# Antibody edits at an acidic surface of an MTH1187 family protein

The target was an MTH1187 family thiamine-binding protein from a Eubacteriaceae bacterium. Its site was a largely acidic surface formed by two helices, adjoining loops and a strand. Nothing was measured experimentally: all structures and outcomes came from computational prediction.

Target sequence: MALVDLTMVGRKKGGGTSVSESVAIIQKVIDDSGLKNTLYPMSTVVEGDVEEIFDLVNDMRKALIDKGYTRIETSIRIQEDN

Starting antibody Fv: VH: EVQLVESGGGLVQPGGSLRLSCAASGFSLSDYGIHWVRQAPGKGLEWVAYINTGSDSIYYADSVKGRFTISADTSKNTAYLQMNSLRAEDTAVYYCARELEVNGNRKGALAYWGQGTLVTVSS VL: DIQMTQSPSSLSASVGDRVTITCRASQSNPPRLAWYQQKPGKAPKLLIYSATTLQSGVPSRFSGSRSGTDFTLTISSLQPEDFATYYCQQSKYARNLTFGQGTKVEIK

A model of the two together, with the target as the first chain:
Amino acid sequence: MALVDLTMVGRKKGGGTSVSESVAIIQKVIDDSGLKNTLYPMSTVVEGDVEEIFDLVNDMRKALIDKGYTRIETSIRIQEDN
Amino acid sequence: EVQLVESGGGLVQPGGSLRLSCAASGFSLSDYGIHWVRQAPGKGLEWVAYINTGSDSIYYADSVKGRFTISADTSKNTAYLQMNSLRAEDTAVYYCARELEVNGNRKGALAYWGQGTLVTVSS
Amino acid sequence: DIQMTQSPSSLSASVGDRVTITCRASQSNPPRLAWYQQKPGKAPKLLIYSATTLQSGVPSRFSGSRSGTDFTLTISSLQPEDFATYYCQQSKYARNLTFGQGTKVEIK
């Protein structure tokens, strides 16, 4: 079981500087994952098994790629308790 | 005590319609998702549909998309499966089941099942 | 979508035997694999969730393990009440479920 602090931001070629669209896409993926999560102003905190967290992160990046985002910046901090 | 009771099964002709009910007690449908899972006679388990009213999520197996509609009435704490354009291959025992959630994490497993209701699609 | 290949389709065993049933996922791995027991005329009963976690009230002779895309249910010492059909089940996003084909465990 791990506690994870996530940010992921996408940018589109020619799509301006709005990060709110990419954050909404990301948060939908997190919500749909069924993992316990809380959205904060600077990040989303997620609880889950470490493998589930990495699968989630991969699905988040795929969701942005599918929407045409060409640059994806991700920050992950994991606190794992055994 | 969590309980789920299915009803509405019966004999129906091909092309017909039937509505199944899943009455829930011991929890609120606004807090937990409900699955329908079916089992044809002598066969394995097949997932059919999912609804979670709290997250506004509805999903269907490809085999039933466009023919079946899952819904819920939270005031009656009851989920429904409306089955239209029924085919012989839809003959099965239909179970409703509640998703397992542990510490706010949905585990993708089914801890609570009803007894099932038989749907027979035959001429 | 993830496909689950369950093996064997049936097996015969005696009371006291160690029994092993395997499911293989077609892709590398969501950890949301569950194991169920089903007796004739009854709804399935959850044994294991998250590949290795024993459901409350399930005897400790049942265990789950994972190696890559291979998942195993083990019954350490088979009891008379364990003759049943066993299913693995996997999900993506905790809602789109896929079941294995089942393994019937019969008395030898």

Binder residues carry H: or L: for the heavy or light chain, numbered sequentially along each; unprefixed residues belong to the target. Each round edited the template, the best design so far, and was judged against it.

## The light-chain loops and CDR-H3

Round 1 made L:R32K and gave a far poorer predicted binder. In CDR-L1, L:Arg32 had formed a salt bridge with Glu52 and a hydrogen bond to the Ser33 backbone; with lysine, no reliable pose emerged. Positive charge alone evidently did not suffice, perhaps because lysine lacks a broad, flat group able to span both parts of the site.

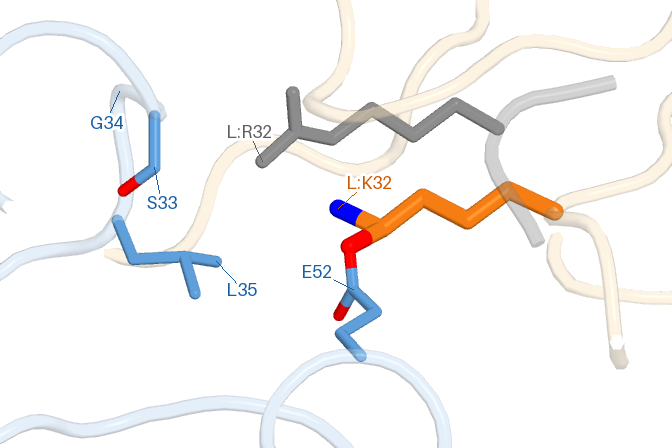
L:R32K near Ser33, Gly34, Leu35 and Glu52, with the old side chain gray, the new one orange and target residues blue. In every panel, a dashed line is a polar contact in that particular model; the text counts only contacts that most of the models share.

Round 2, H:R106K/L:P31S/L:R32K/L:R95I, yielded a poorer predicted binder. H:Arg106 had hydrogen-bonded to the backbone of Asp31 and Gly34, L:Arg95 to that of Asp32, and L:Pro31 had grazed Glu51 and Glu52. The pose was again uncertain, leaving unexplained why the loss was smaller than with L:R32K alone.

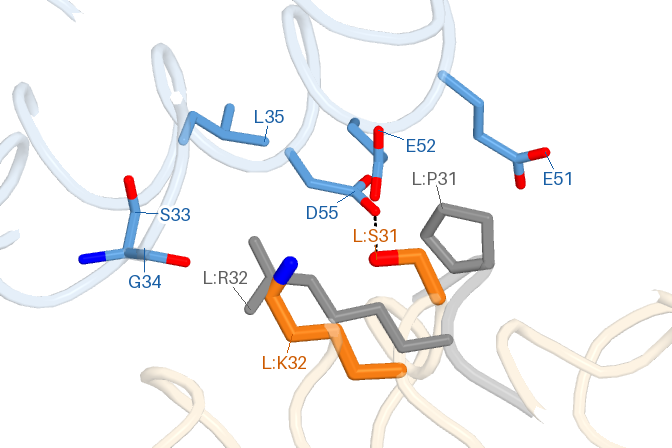
L:R32K and L:P31S beside the Ser33–Leu35 stretch, Glu51, Glu52 and Asp55.

With H:Y59R/H:R106K, round 3 produced a poorer predicted binder. H:Tyr59, in CDR-H2, had only brushed Asp32, while H:Arg106 lay against Gly34. Despite added positive charge near an acid, the complex could not be placed confidently.

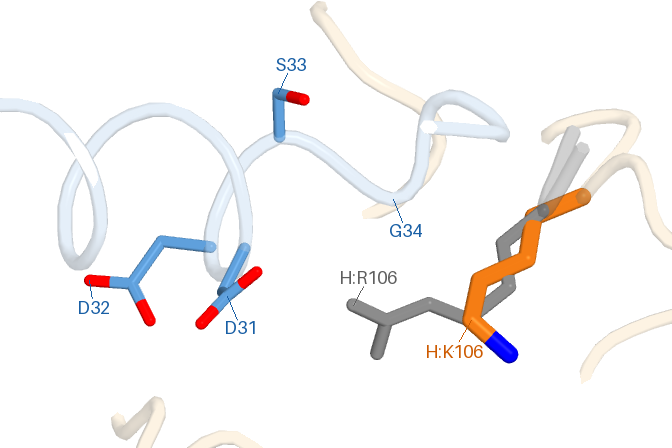
H:R106K beside Asp31, Asp32, Ser33 and Gly34.

## The surface around Asp32

In round 4, H:G54K/L:R95Y gave a better predicted binder, which became the template. In CDR-L3, L:Tyr95 rested against Asp32, replacing the arginine's hydrogen bond with packing. Position H:54 made no stable contact before or after, although lysine might have helped through longer-range attraction to the acidic surface.

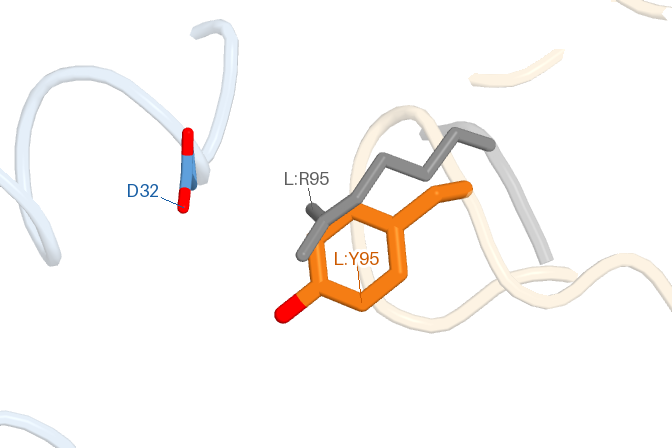
L:R95Y next to Asp32.

The round 5 design, H:N103E/L:R32N/L:Y93K/L:Y95K, was a far poorer predicted binder. It removed the arginine at Glu52, the tyrosine on Asp32 and L:Tyr93, which had packed against Ser33 and Asp59 and hydrogen-bonded to the latter. H:Asn103 had merely skimmed Lys36. No dependable pose remained to separate these effects.

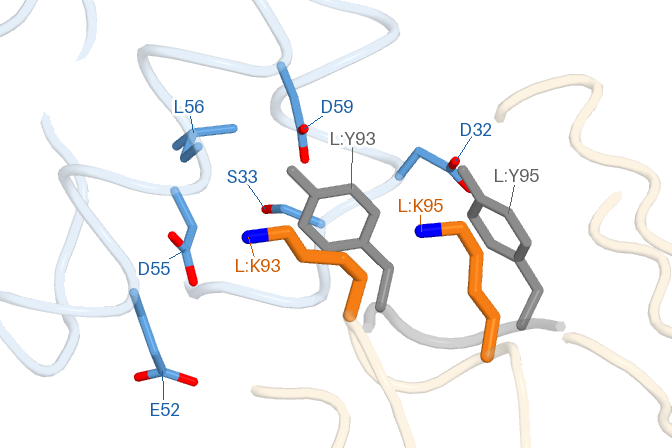
L:Y93K and L:Y95K with Asp32, Ser33, Glu52, Asp55, Leu56 and Asp59.

H:Y59I alone made round 6 a poorer predicted binder. In this template H:Tyr59 both packed against Asp32 and hydrogen-bonded to it, whereas isoleucine kept no lasting contact. A shorter side chain without a hydroxyl probably could neither reach nor satisfy the carboxylate.

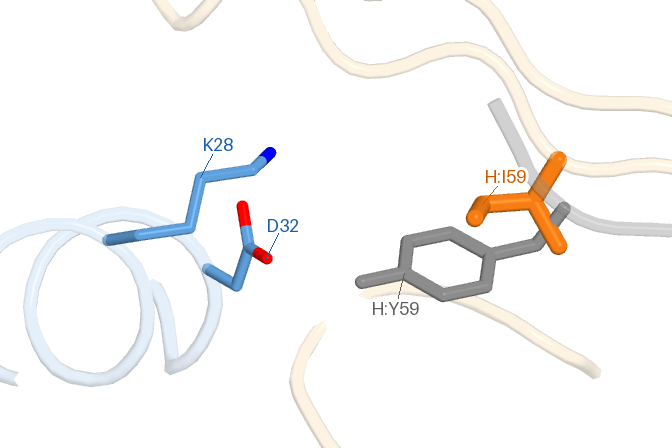
H:Y59I near Lys28 and Asp32.

Round 7 introduced H:R106G/L:Y93G, and the result was a poorer predicted binder. H:Gly106 lost the arginine's hold on Asp31 and Gly34, and L:Gly93 only grazed Asp32 and Ser33. The L:Lys92–Asp59 salt bridge and an H:Ser57–Lys28 hydrogen bond also disappeared. New contacts from H:Asn103 to Lys36 and Asn37 apparently did not compensate.

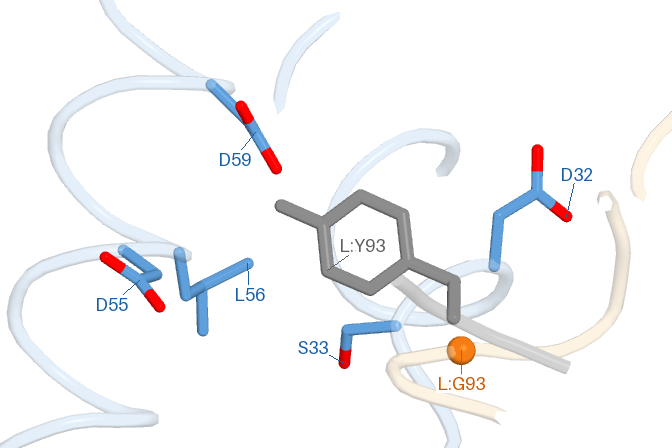
L:Y93G with Asp32, Ser33, Asp55, Leu56 and Asp59.

## The interface margins and the Gly34 loop

Round 8 tested H:K107Y, obtaining a better predicted binder that was carried forward. The CDR-H3 lysine had made no steady contact, and tyrosine scarcely reached Gly34. However, H:Ser55 gained a hydrogen bond to Asp32, and L:Ala94 paired backbone to backbone with the same residue. The benefit may therefore have been indirect, through the seating of neighboring loops.

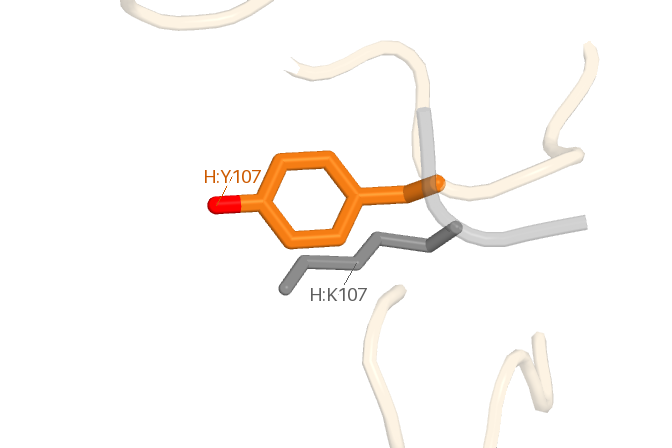
H:K107Y, with no target residue close enough to be drawn.

A better predicted binder, and a new template, came from H:D56Q/L:P31F in round 9. L:Phe31 packed against Asp49, where proline had by then made no stable contact. H:Gln56, like the aspartate, only brushed Lys28, but it removed a negative charge facing an acidic target. Elsewhere, H:Asn52 bonded to Asp32, and L:Tyr93 gained packing with Leu56 and a hydrogen bond to the Asp55 backbone. Either edit could have contributed.

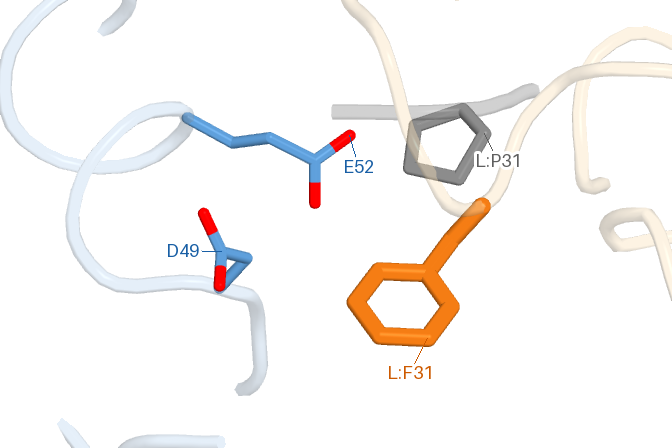
L:P31F near Asp49 and Glu52, with the old binder laid onto the new pose.

Round 10 combined H:E99V/H:L100I/L:T53S/L:A94L into a better predicted binder, and all four edits were retained. Only position L:94 contacted the target consistently. Leucine kept the backbone bond to Asp32, lost one to Ser33, and packed along Asp32, Ser33 and Gly34, whose lack of a side chain leaves room for bulk. H:Arg106 meanwhile lost its Asp31 bond and Gly34 packing. The leucine was a plausible contributor, but was not tested alone.

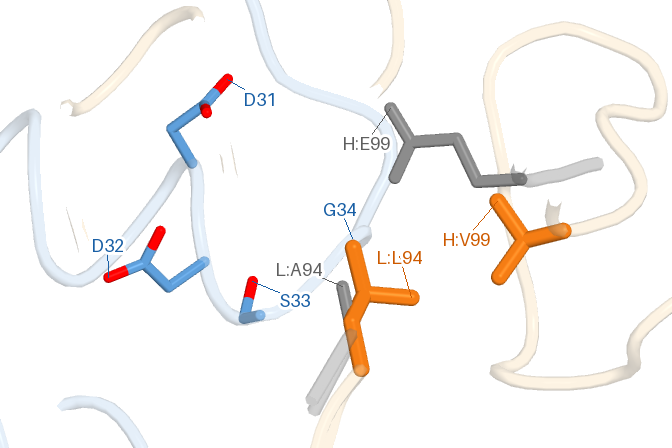
L:A94L and H:E99V with Asp31, Asp32, Ser33 and Gly34.

## CDR-H2 and CDR-L1

Round 11, H:S57Y/H:G104Q, was a far poorer predicted binder. H:Ser57 had hydrogen-bonded to Asp32; tyrosine instead lay against Lys28, from which H:Ser55 withdrew. H:Gln104 lost the glycine's light contact with Gly34, Leu35 and Lys36. The L:Asn29–Glu52 hydrogen bond and L:Tyr93 packing with Leu56 also went, despite new contacts such as an H:Tyr59–Lys28 bond.

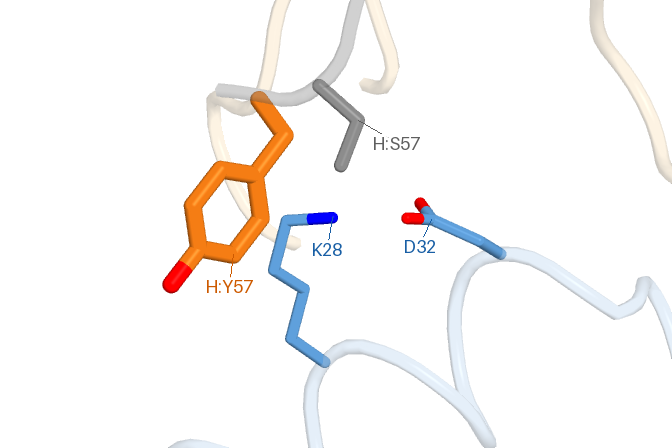
H:S57Y with Lys28 and Asp32.

After H:N105T/L:R32W in round 12, the design was a comparable predicted binder, and the template stayed. Tryptophan exchanged the arginine's salt bridge and Ser33 bond for a hydrogen bond to Glu52 and packing against Gly34 and Leu35. H:Thr105 remained peripheral. L:Pro30 gained contact with Glu51, while L:Asn29 and L:Phe31 lost their partners. A large, flat hydrogen-bond donor thus seemed workable at L:32 even without charge.

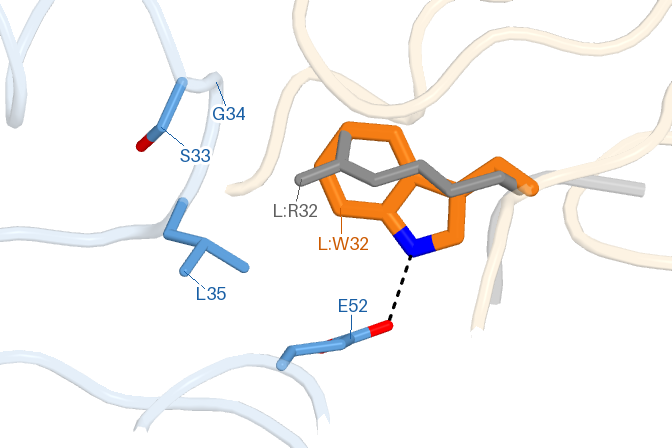
L:R32W beside Ser33, Gly34, Leu35 and Glu52.

Round 13 isolated H:S57Y, which gave a poorer predicted binder. Tyrosine again traded the Asp32 hydrogen bond for Lys28 packing, and L:Asn29 again lost Glu52, suggesting that bulk here shifted the wider interface. The steeper decline in round 11 implied a further cost from H:G104Q in that pairing.

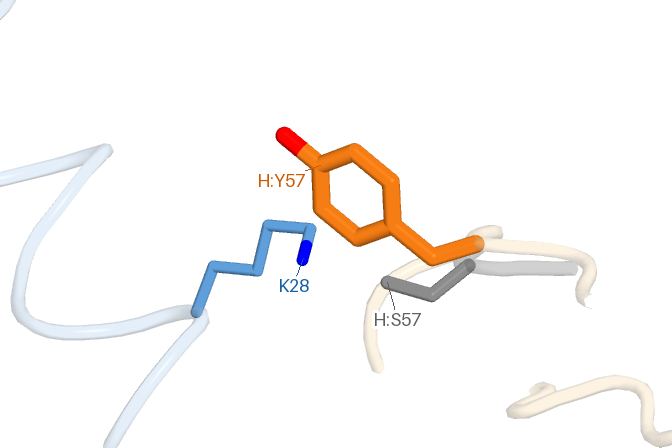
H:S57Y near Lys28, with the old binder laid onto the new pose.

## CDR-L3 and the target helices

The edits of round 14, H:N52K/H:N103W/L:N29Y/L:Y93K, produced a far poorer predicted binder. The pose changed: H:Lys52 paired with Asp49, where asparagine had bonded to Asp31 and Asp32; H:Trp103 met Phe54; and L:Tyr29 lay on Val29 and Asp32, away from Glu52. L:Lys93 retained only Ser33, of the tyrosine's contacts with Ser33, Glu52, Leu56 and Asp59.

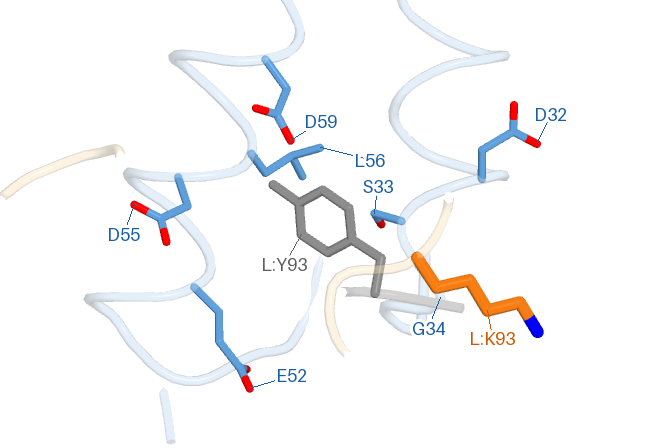
L:Y93K with the Asp32–Gly34 stretch, Glu52, Asp55, Leu56 and Asp59.

Round 15 restored two starting residues through L:L94A/L:Y95R and returned a far poorer predicted binder. Alanine lost the leucine's packing, and its backbone bond moved from Asp32 to Ser33. L:Arg95 formed a salt bridge with Asp59, where tyrosine had lightly touched Asp32, and L:Asn29 lost Glu52. Close fit along this stretch appeared to matter more than another ion pair.

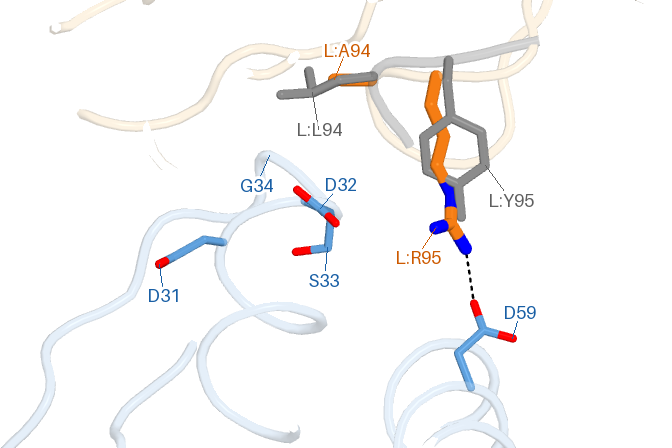
L:L94A and L:Y95R with the Asp31–Gly34 stretch and Asp59.

In round 16, H:K54Y/L:Y93L made a far poorer predicted binder. H:Lys54 formed a salt bridge with Asp31 in this template, which tyrosine replaced with simple packing. L:Leu93 kept only the Ser33 contact, lacking the ring and hydroxyl that had engaged Glu52, Leu56 and Asp59. The L:Asn29–Glu52 bond was also lost.

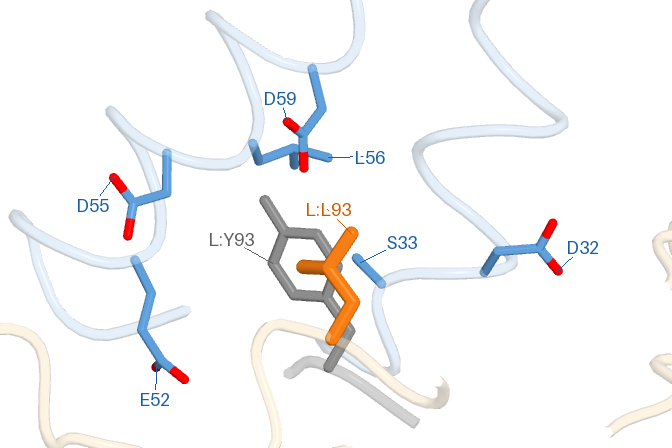
L:Y93L with Asp32, Ser33, Glu52, Asp55, Leu56 and Asp59.

## The resulting interface

The best design was that of round 10, a far better predicted binder than the start, with a confidently modelled interface. It carried H:G54K/H:D56Q/H:E99V/H:L100I/H:K107Y and L:P31F/L:T53S/L:A94L/L:R95Y.

Final sequence: VH: EVQLVESGGGLVQPGGSLRLSCAASGFSLSDYGIHWVRQAPGKGLEWVAYINTKSQSIYYADSVKGRFTISADTSKNTAYLQMNSLRAEDTAVYYCARVIEVNGNRYGALAYWGQGTLVTVSS VL: DIQMTQSPSSLSASVGDRVTITCRASQSNPFRLAWYQQKPGKAPKLLIYSATSLQSGVPSRFSGSRSGTDFTLTISSLQPEDFATYYCQQSKYLYNLTFGQGTKVEIK

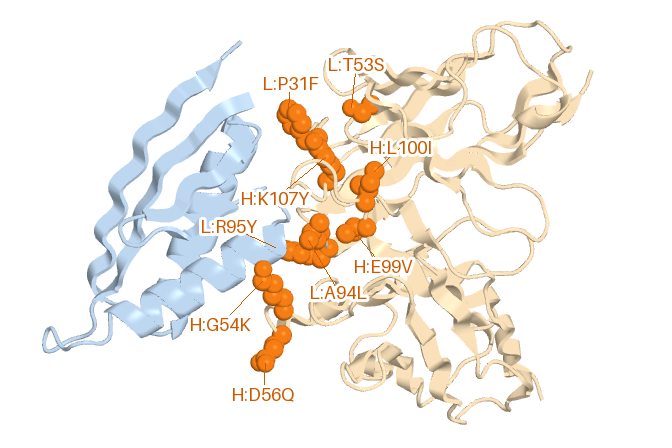
The whole final complex, with the target pale blue, the binder pale orange and side chains that differ from the start as orange spheres.

The predictions favored surrounding Asp32 with neutral hydrogen-bond donors: compact H:Asn52, H:Ser55 and H:Ser57, together with H:Tyr59. Lysines at H:54 and L:92 complemented Asp31 and Asp59, while H:Arg106 bonded to Gly34 through its backbone. In the light chain, the favored arrangement had a tyrosine at L:93 spanning both helices, a leucine at L:94 along Asp32–Gly34, and a large, flat donor at L:32 facing Glu52. L:Asn29 also bonded to Glu52, and L:Phe31 covered Asp49. Tyrosines at H:107 and L:95 belonged to improved designs despite little final contact.

The predictions disfavored lysine at L:32, tyrosine at H:57 and isoleucine at H:59. Every design replacing L:Tyr93 or H:Arg106 also declined, although always alongside other edits. Acidic as the site was, the models favored packing and well-placed hydrogen bonds over simply adding positive charge.